# Engineering a minibinder for RNA 2',3'-cyclic phosphodiesterase

The target is RNA 2',3'-cyclic phosphodiesterase from Prosthecochloris.

Target sequence: MKKRVFIAMPAEEVLRSKASSFREVHRNLPVRWVPPENLHVTLVPPWYCDDVEGIFGKLYDLLDTVKVFDVCFGTISVGPTLKKPRLIWASGGVHDGLGKLQEKLSCLVEPRFDKPEKAFLLHVTLARAKKNRKICLVPEVIDWKVTFHSVRLYESILRPSGAEYRVLCEVELGAE

Starting binder sequence: NKKKKIKKLYKELKKYISEDEAYQLMDIALDGKFGELEDGDPESPYMTKYSISQKRSLVKETSGNKKAVKIVNEVIDILQ

This is the structural model for those sequences.
Amino acid sequence: MKKRVFIAMPAEEVLRSKASSFREVHRNLPVRWVPPENLHVTLVPPWYCDDVEGIFGKLYDLLDTVKVFDVCFGTISVGPTLKKPRLIWASGGVHDGLGKLQEKLSCLVEPRFDKPEKAFLLHVTLARAKKNRKICLVPEVIDWKVTFHSVRLYESILRPSGAEYRVLCEVELGAE
Amino acid sequence: NKKKKIKKLYKELKKYISEDEAYQLMDIALDGKFGELEDGDPESPYMTKYSISQKRSLVKETSGNKKAVKIVNEVIDILQ
């Protein structure tokens, strides 16, 4: 059976702490908060993979010389669109190095798909709306400066109660 | 209307396979957006779309249950 996998950078303590502080301020919103251990920036969205071990080798090769990333999340808002506010996320700008890495990692998807419908968006999902509930959140300007130290291949196990994530592979990025 | 038909087919699908497998097959059919339909909770807003033929191939490769595959193909047909 194929595994549903995706590639992401996991949140570390700084991002987890900032997300926790945001949750405390907004604890009354009708949402399910993403657990700290599941906070991440998705680099390659989910696909169904036969040869998971083959992806391990490709990840190690692609990431061999990649250094840790410093990023800034500048806005908390709703998504995926303002018209359909089903998520709360922090978003930020994509510098060239991160953009190029994301493109290379996207080439790991087999079979190759058509071009993505949307450009890569640097974001971390903080919460998801409960069924049939409306998120009323005014966009907030923030200055979340965080560092990502690794890239993970996750298995996404879809359940009616929500997605469960399993780490299949993790590659530490090089220090400066 | 389409949403009602898809939910009916999901209920029928669960008669033949586990709920976990049924959820995954529906997610393939809906381009990774079945969570939005059922729980309002997409895993990623940037899910890469499969072509129709890729979806049918993935469903067939994922499930050994011929009745389940037929039901999910009916969901895919509704979404065309």
């Amino acid at each position: 059976m194929k595994k549903r996998v995706f590639i992401a950078m996991p949140a570390e303590e700084v991002l987890r702490s900032k997300a926790s502080s945001f949750r405390e301020v907004h604890r009354n919103l009708p949402v399910r908060w993403v657990p700290p251990e599941n906070l991440h920036v998705t680099l390659v969205p989910p696909w169904y993979c036969d040869d998971v071990e083959g992806i391990f080798g490709k990840l190690y090769d692609l990431l061999d010389t990649v250094k840790v990333f410093d990023v800034c999340f500048g806005t908390i808002s709703v998504g995926p669109t303002l018209k359909k506010p089903r998520l709360i996320w922090a978003s930020g700008g994509v510098h060239d190095g991160l953009g190029k890495l994301q493109e290379k990692l996207s080439c790991l998807v087999e079979p190759r798909f058509d071009k993505p419908e949307k450009a890569f968006l640097l974001h971390v999902t903080l919460a998801r709306a409960k069924k049939n509930r409306k998120i009323c959140l005014v966009p907030e300007v923030i200055d979340w400066k965080v560092t990502f130290h690794s890239v993970r291949l996750y298995e996404s196990i879809l359940r009616p109660s929500g997605a469960e994530y399993r780490v299949l592979c993790e590659v530490e990025l090089g220090a400066e | 209307n389409k949403k009602k038909k898809i939910k009916k087919l999901y209920k029928e699908l669960k008669k033949y396979i586990s709920e976990d497998e049924a959820y995954q097959l529906m997610d393939i059919a809906l381009d990774g957006k079945f969570g939005e339909l059922e729980d309002g909770d997409p895993e990623s807003p940037y899910m890469t779309k499969y072509s129709i033929s890729q979806k049918r191939s993935l469903v067939k490769e994922t499930s050994g249950n011929k009745k389940a595959v037929k039901i999910v193909n009916e969901v895919i047909d509704i979404l065309q």

All structures and binding outcomes here are computed predictions, untested by experiment.

## Helix 2 and the central loop

The first mutant changes the binder from D to Y at position 27, E to F at position 43 and Q to Y at position 54, and predicted affinity holds steady. On helix 2, Y27 still rests against target L158 but cannot keep the salt bridge to target R4. In the central loop, F43 gives up contacts with target R4, S156 and Y165, while position 54 on helix 4 stays peripheral. The binder shifts, apparently able to manage without these salt bridges.

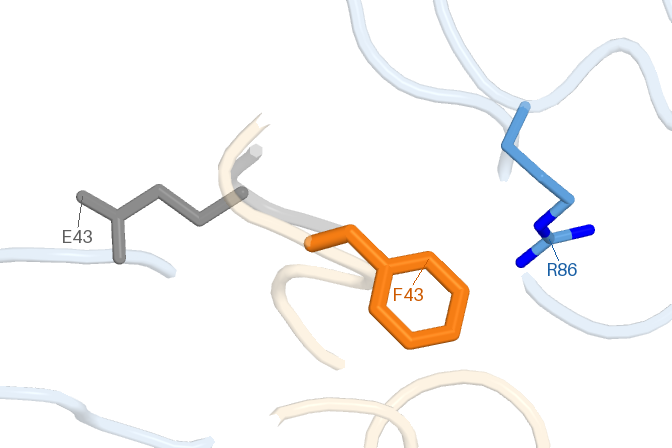
E to F at binder position 43 near target R86, with the old binder overlaid on the new pose, the old side chain gray, the new one orange and the target blue. Each close-up shows one of several predicted models, with close polar atoms joined by dashes; the discussion ignores those that don't recur across predictions.

Against the current lead, still the starting design, the mutant with D to I at position 20, P to Y at position 45 and K to Y at position 49 ties on predicted affinity. Positions 20 and 49 lose salt bridges to target R159 and E117, respectively. Binder Y49 meets target F113 instead, and position 45 trades target W89 and H123 for K118 and L121. New packing may offset the lost charge pairs.

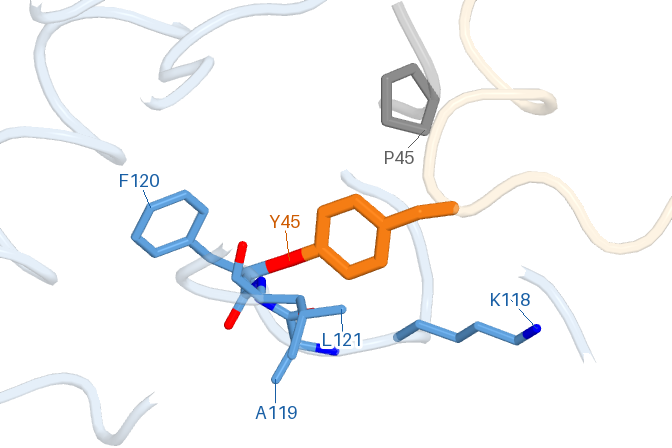
P to Y at binder position 45 near target K118 and L121, with the old binder overlaid on the new pose.

With G to Y at position 40, E to L at position 43 and L to Q at position 58, the modelled interaction is unaffected. In a shifted pose, binder Y40 reaches target P160, L43 lies against target R32 and R128, and Q58 lets go of target K2. Binder S44 now hydrogen-bonds to target R4 and S156, perhaps standing in for the missing glutamate.

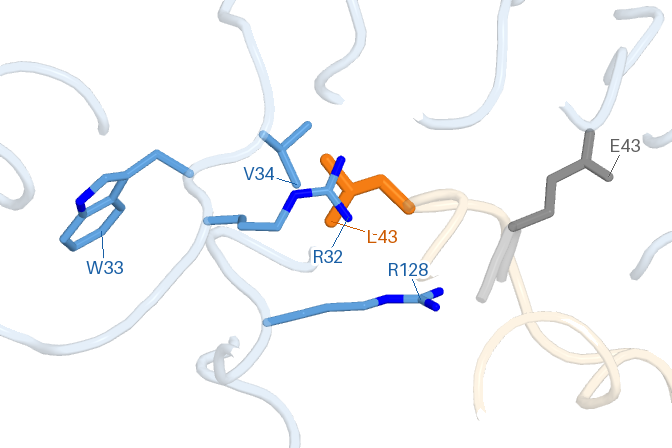
E to L at binder position 43 near target R32 and R128, with the old binder overlaid on the new pose.

## Loop position 46 and the helix 2 region

For I to Y at position 28, G to E at position 32 and Y to M at position 46, the predicted verdict is impaired binding. In the current lead, I28 sits against target Y48, G32 grazes target R4, and Y46 lies loosely by target W89 and L121. The mutant cannot be placed reliably on the target, so contacts cannot tell us which substitution is responsible.

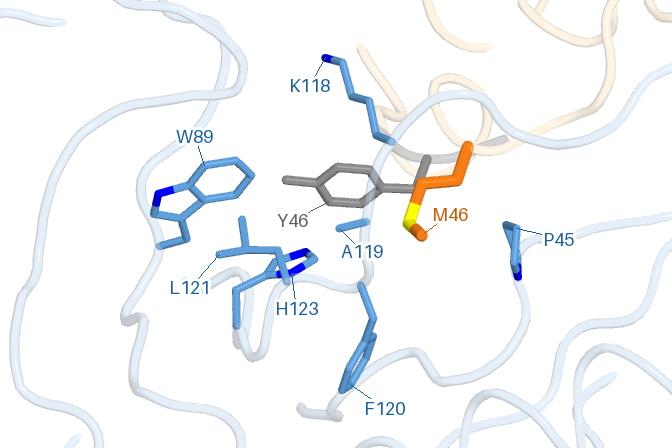
Y to M at binder position 46, with target W89, K118 and L121.

In predicted binding, combining K to E at position 7, G to Q at position 32 and Y to W at position 46 is neither a gain nor a loss. Position 7, on helix 1, stays out of contact. As the binder shifts, Q32 hydrogen-bonds to the backbone of target P46, and the broad ring of W46 meets target K118 and F120. These added contacts bring no evident advantage.

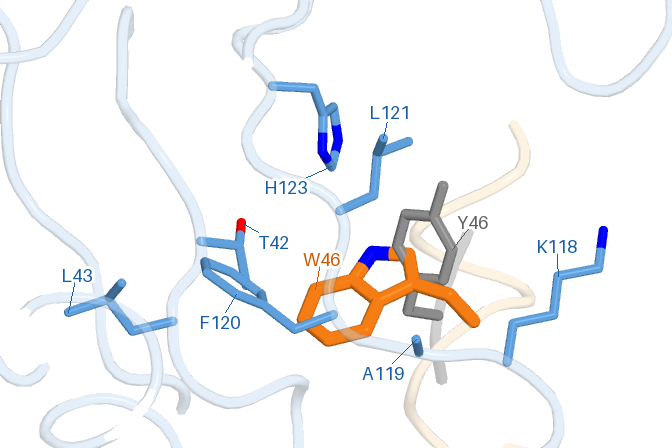
Y to W at binder position 46, with target K118, F120 and H123.

With I to Q at position 28, E to I at position 38 and Y to I at position 46 introduced, computed affinity stays level. The pose moves, but binder Q28 preserves the packing against target Y48. Position 38 on helix 3 still only brushes target K131, and I46 is loosely engaged, as the tyrosine was.

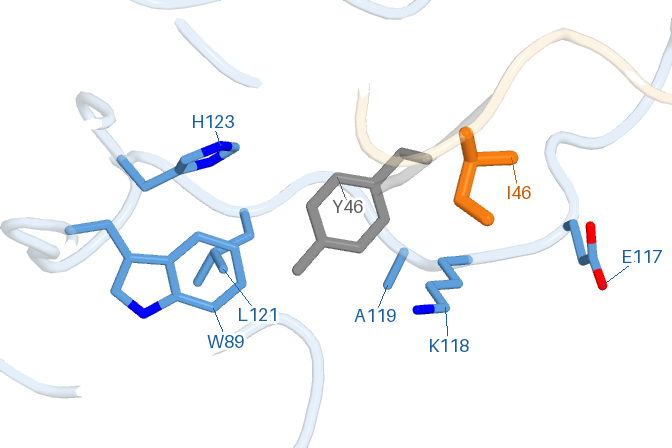
Y to I at binder position 46, with target W89, K118 and L121.

## Charges in and around the interface

Against the current lead, G to E at position 40 ties on predicted affinity. The loop glycine has no lasting contact, and the glutamate only skims target R32 without forming a salt bridge. A new hydrogen bond from binder S51 to target D114 makes no apparent difference.

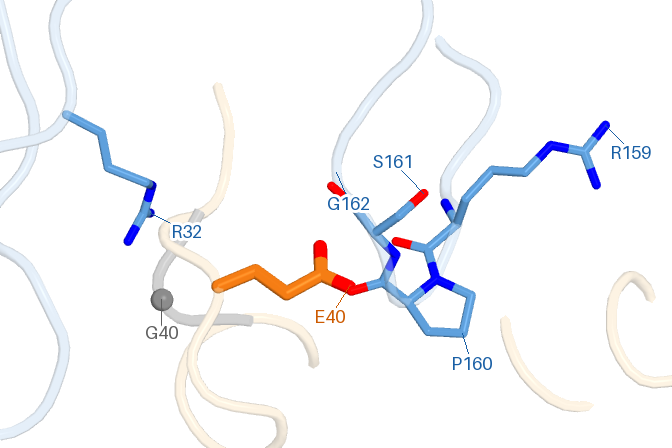
G to E at binder position 40 near target R32 and P160, with the old binder overlaid on the new pose.

With K to E at position 67, the interaction is expected to be unaffected. This helix 5 position makes no persistent target contact with either side chain, which probably explains why reversing its charge matters so little.

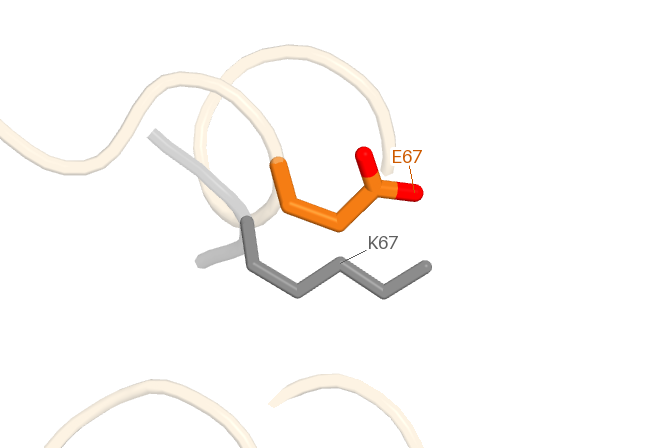
K to E at binder position 67, with no target residue near enough to show.

For E to Q at position 43, the computed verdict is no change in binding. The neutral amide loses the salt bridge to target R4, the hydrogen bond to target S156 and the packing against target Y165. This single substitution suggests that the well-connected glutamate contributes little net benefit, perhaps because pairing its charge requires shedding water.

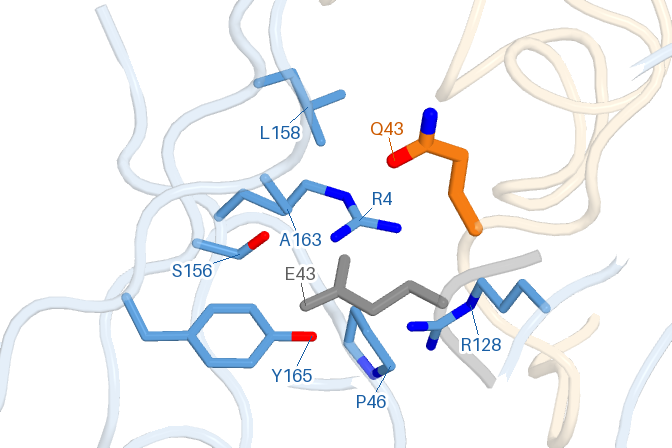
E to Q at binder position 43, with target R4, S156 and Y165.

In modelled binding, D to F at position 27 is neither a step forward nor a step back. The ring keeps contact with target L158 but forfeits the salt bridge to target R4. The binder shifts and its D41 pairs with that arginine, a plausible compensation.

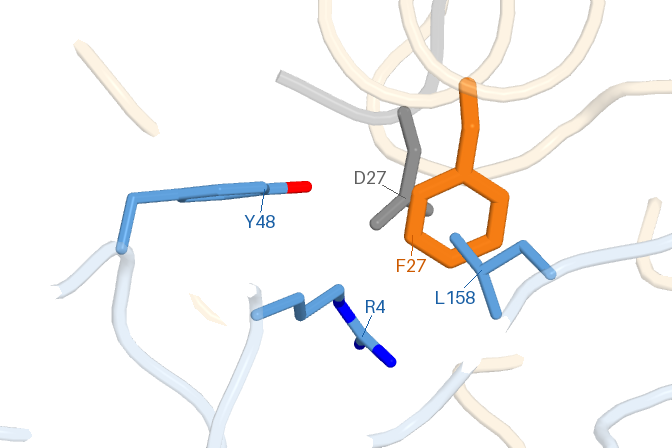
D to F at binder position 27, with target R4, Y48 and L158.

With L to D at position 58 introduced, predicted affinity falls. The leucine on helix 4 lies against target K2, whereas the mutant has no dependable pose. Although an acid might seem a good partner for lysine, aspartate offers little nonpolar surface and is a poor helix former. Since glutamine is tolerated here in an earlier combination, aspartate's shortness, charge or effect on the helix is a likelier cause than the loss of leucine alone.

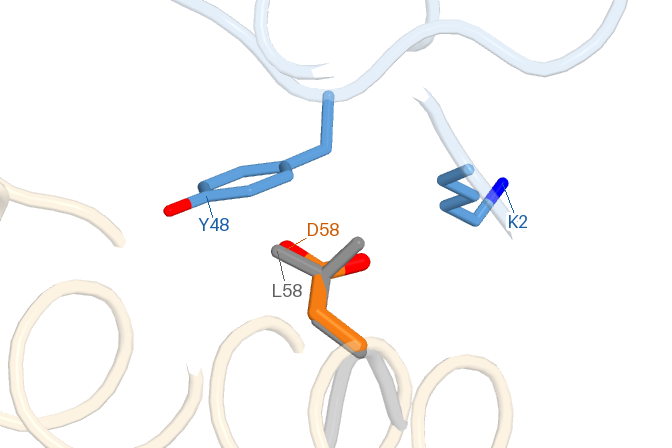
L to D at binder position 58 near target K2 and Y48, with the mutant overlaid on the earlier pose.

## Along the central loop and helix 2

Against the current lead, the mutant with D to H at position 41, E to F at position 43 and T to Y at position 48 ties on computed affinity. Binder H41 replaces salt bridges to target R32 and R128 with a hydrogen bond to R32, and F43 disengages. The new tyrosine may make up the difference: it retains contact with target F113, adds target W47 and hydrogen-bonds to the backbone of target P46.

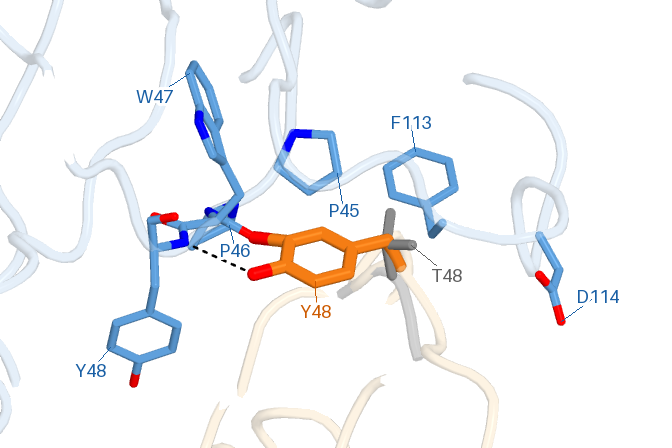
T to Y at binder position 48, with target P46, W47 and F113.

With D to F at position 20, I to H at position 28 and G to A at position 32, the interaction is predicted to be disfavoured. The substitutions remove the acid paired with target R159 and alter the residues facing target Y48 and R4. No trustworthy pose emerges, leaving the cause unresolved. The earlier mutant that alters both 28 and 32 also loses ground, hinting that this pair is sensitive to joint change.

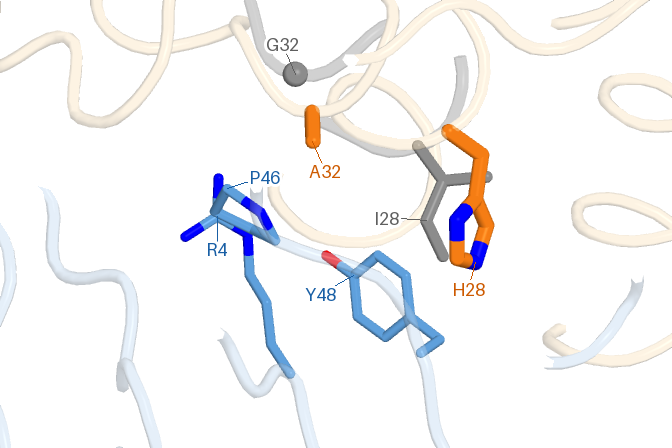
I to H at binder position 28 and G to A at position 32, with target R4, P46 and Y48.

For Y to H at position 16, E to Y at position 43 and T to S at position 48, the predicted verdict is unchanged binding. Position 16 on helix 1 remains out of contact, Y43 loses the glutamate's partners, and the smaller S48 no longer engages target F113. Neither original loop side chain appears essential in the starting design.

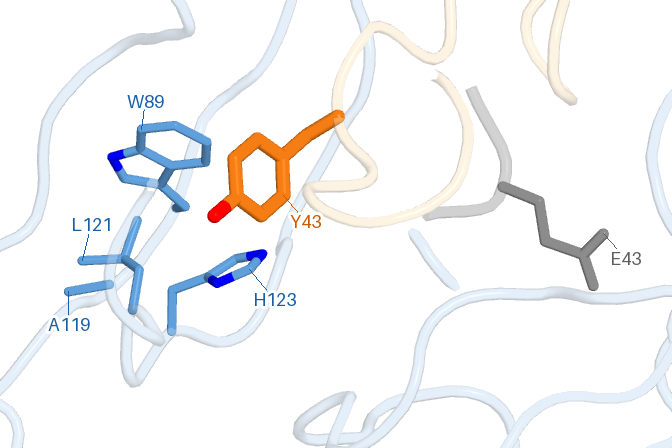
E to Y at binder position 43 near target W89 and H123, with the old binder overlaid on the new pose.

In predicted binding, combining Q to M at position 24, D to M at position 41 and P to F at position 42 is a large improvement, and this mutant becomes the current lead. Where Q24 made only glancing contact, M24 settles against target K2 and Y48. Binder M41 abandons the salt bridges to target R32 and R128 and touches target G162. Where P42 hardly reached the target, F42 nestles against its P80, R86 and L87 and makes a backbone hydrogen bond to its R128.

The pose shifts, adding a salt bridge from binder E36 to target R86 and a backbone hydrogen bond from binder G32 to target R4. Better burial of nonpolar surface, including the hydrocarbon stems of lysine and arginine, is a reasonable explanation, but no substitution can be credited individually.

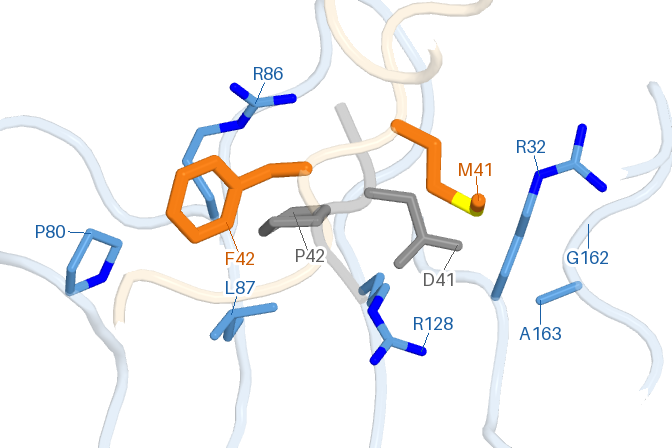
D to M at binder position 41 and P to F at position 42, with target P80, R86, L87, R128 and G162.

## Helix 4 and the target's N-terminus

With T to A at position 62 added to the current lead, predicted affinity rises, and the substitution is kept. Both side chains lie against target K2. Elsewhere, binder M24 gains contact with target M1, while binder M41 leaves target G162. Alanine is smaller and suits a helix better than β-branched threonine, so it may steady helix 4 or ease the fit, though the contacts alone do not settle this.

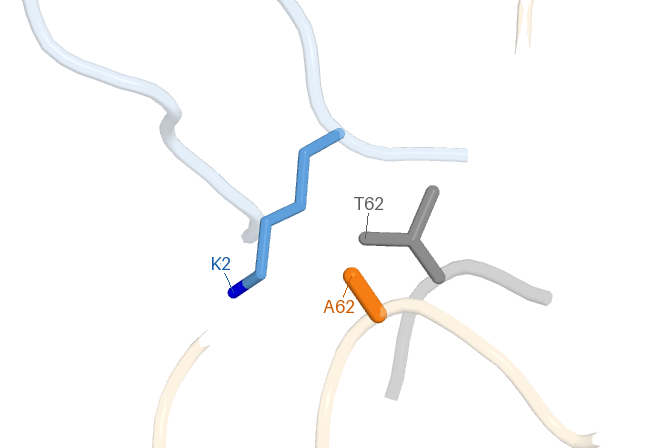
T to A at binder position 62, with target K2.

## The interface as a whole

The best design overall carries Q to M at position 24, D to M at position 41, P to F at position 42 and T to A at position 62. Its interface is modelled with confidence, and its predicted binding is far better than that of the starting design.

Final binder sequence: NKKKKIKKLYKELKKYISEDEAYMLMDIALDGKFGELEDGMFESPYMTKYSISQKRSLVKEASGNKKAVKIVNEVIDILQ

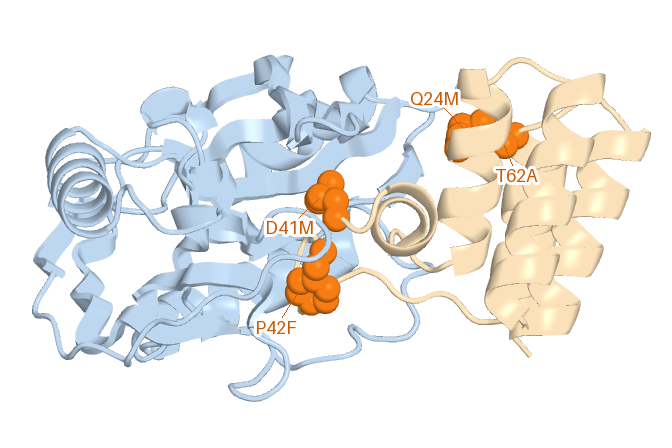
The final complex, with the target pale blue, the binder pale orange and the substituted side chains as orange spheres.

The predictions favour nonpolar packing in two regions. Around target M1, K2 and Y48, they favour methionine at binder position 24 and a small alanine at 62, with I28 retained. At target P80, R86, L87 and R128, they favour a loop bearing flexible M41 and aromatic F42, tested only together with M24. Binder P45, Y46, M47, T48 and Y50 extend the packing across target W89, H123, P46 and F113.

Acidic side chains at binder positions 27 and 43 pair with target R4, and binder E61 pairs with target K2 and R112. The first two are each replaceable in the starting design, so a salt bridge need not mark an essential residue. Nor is bulk enough, since aromatic substitutions at 27, 43, 45 and 48 appear only in mutants that tie. The predictions argue against aspartate at 58 and, less certainly, against replacing I28 and G32 together.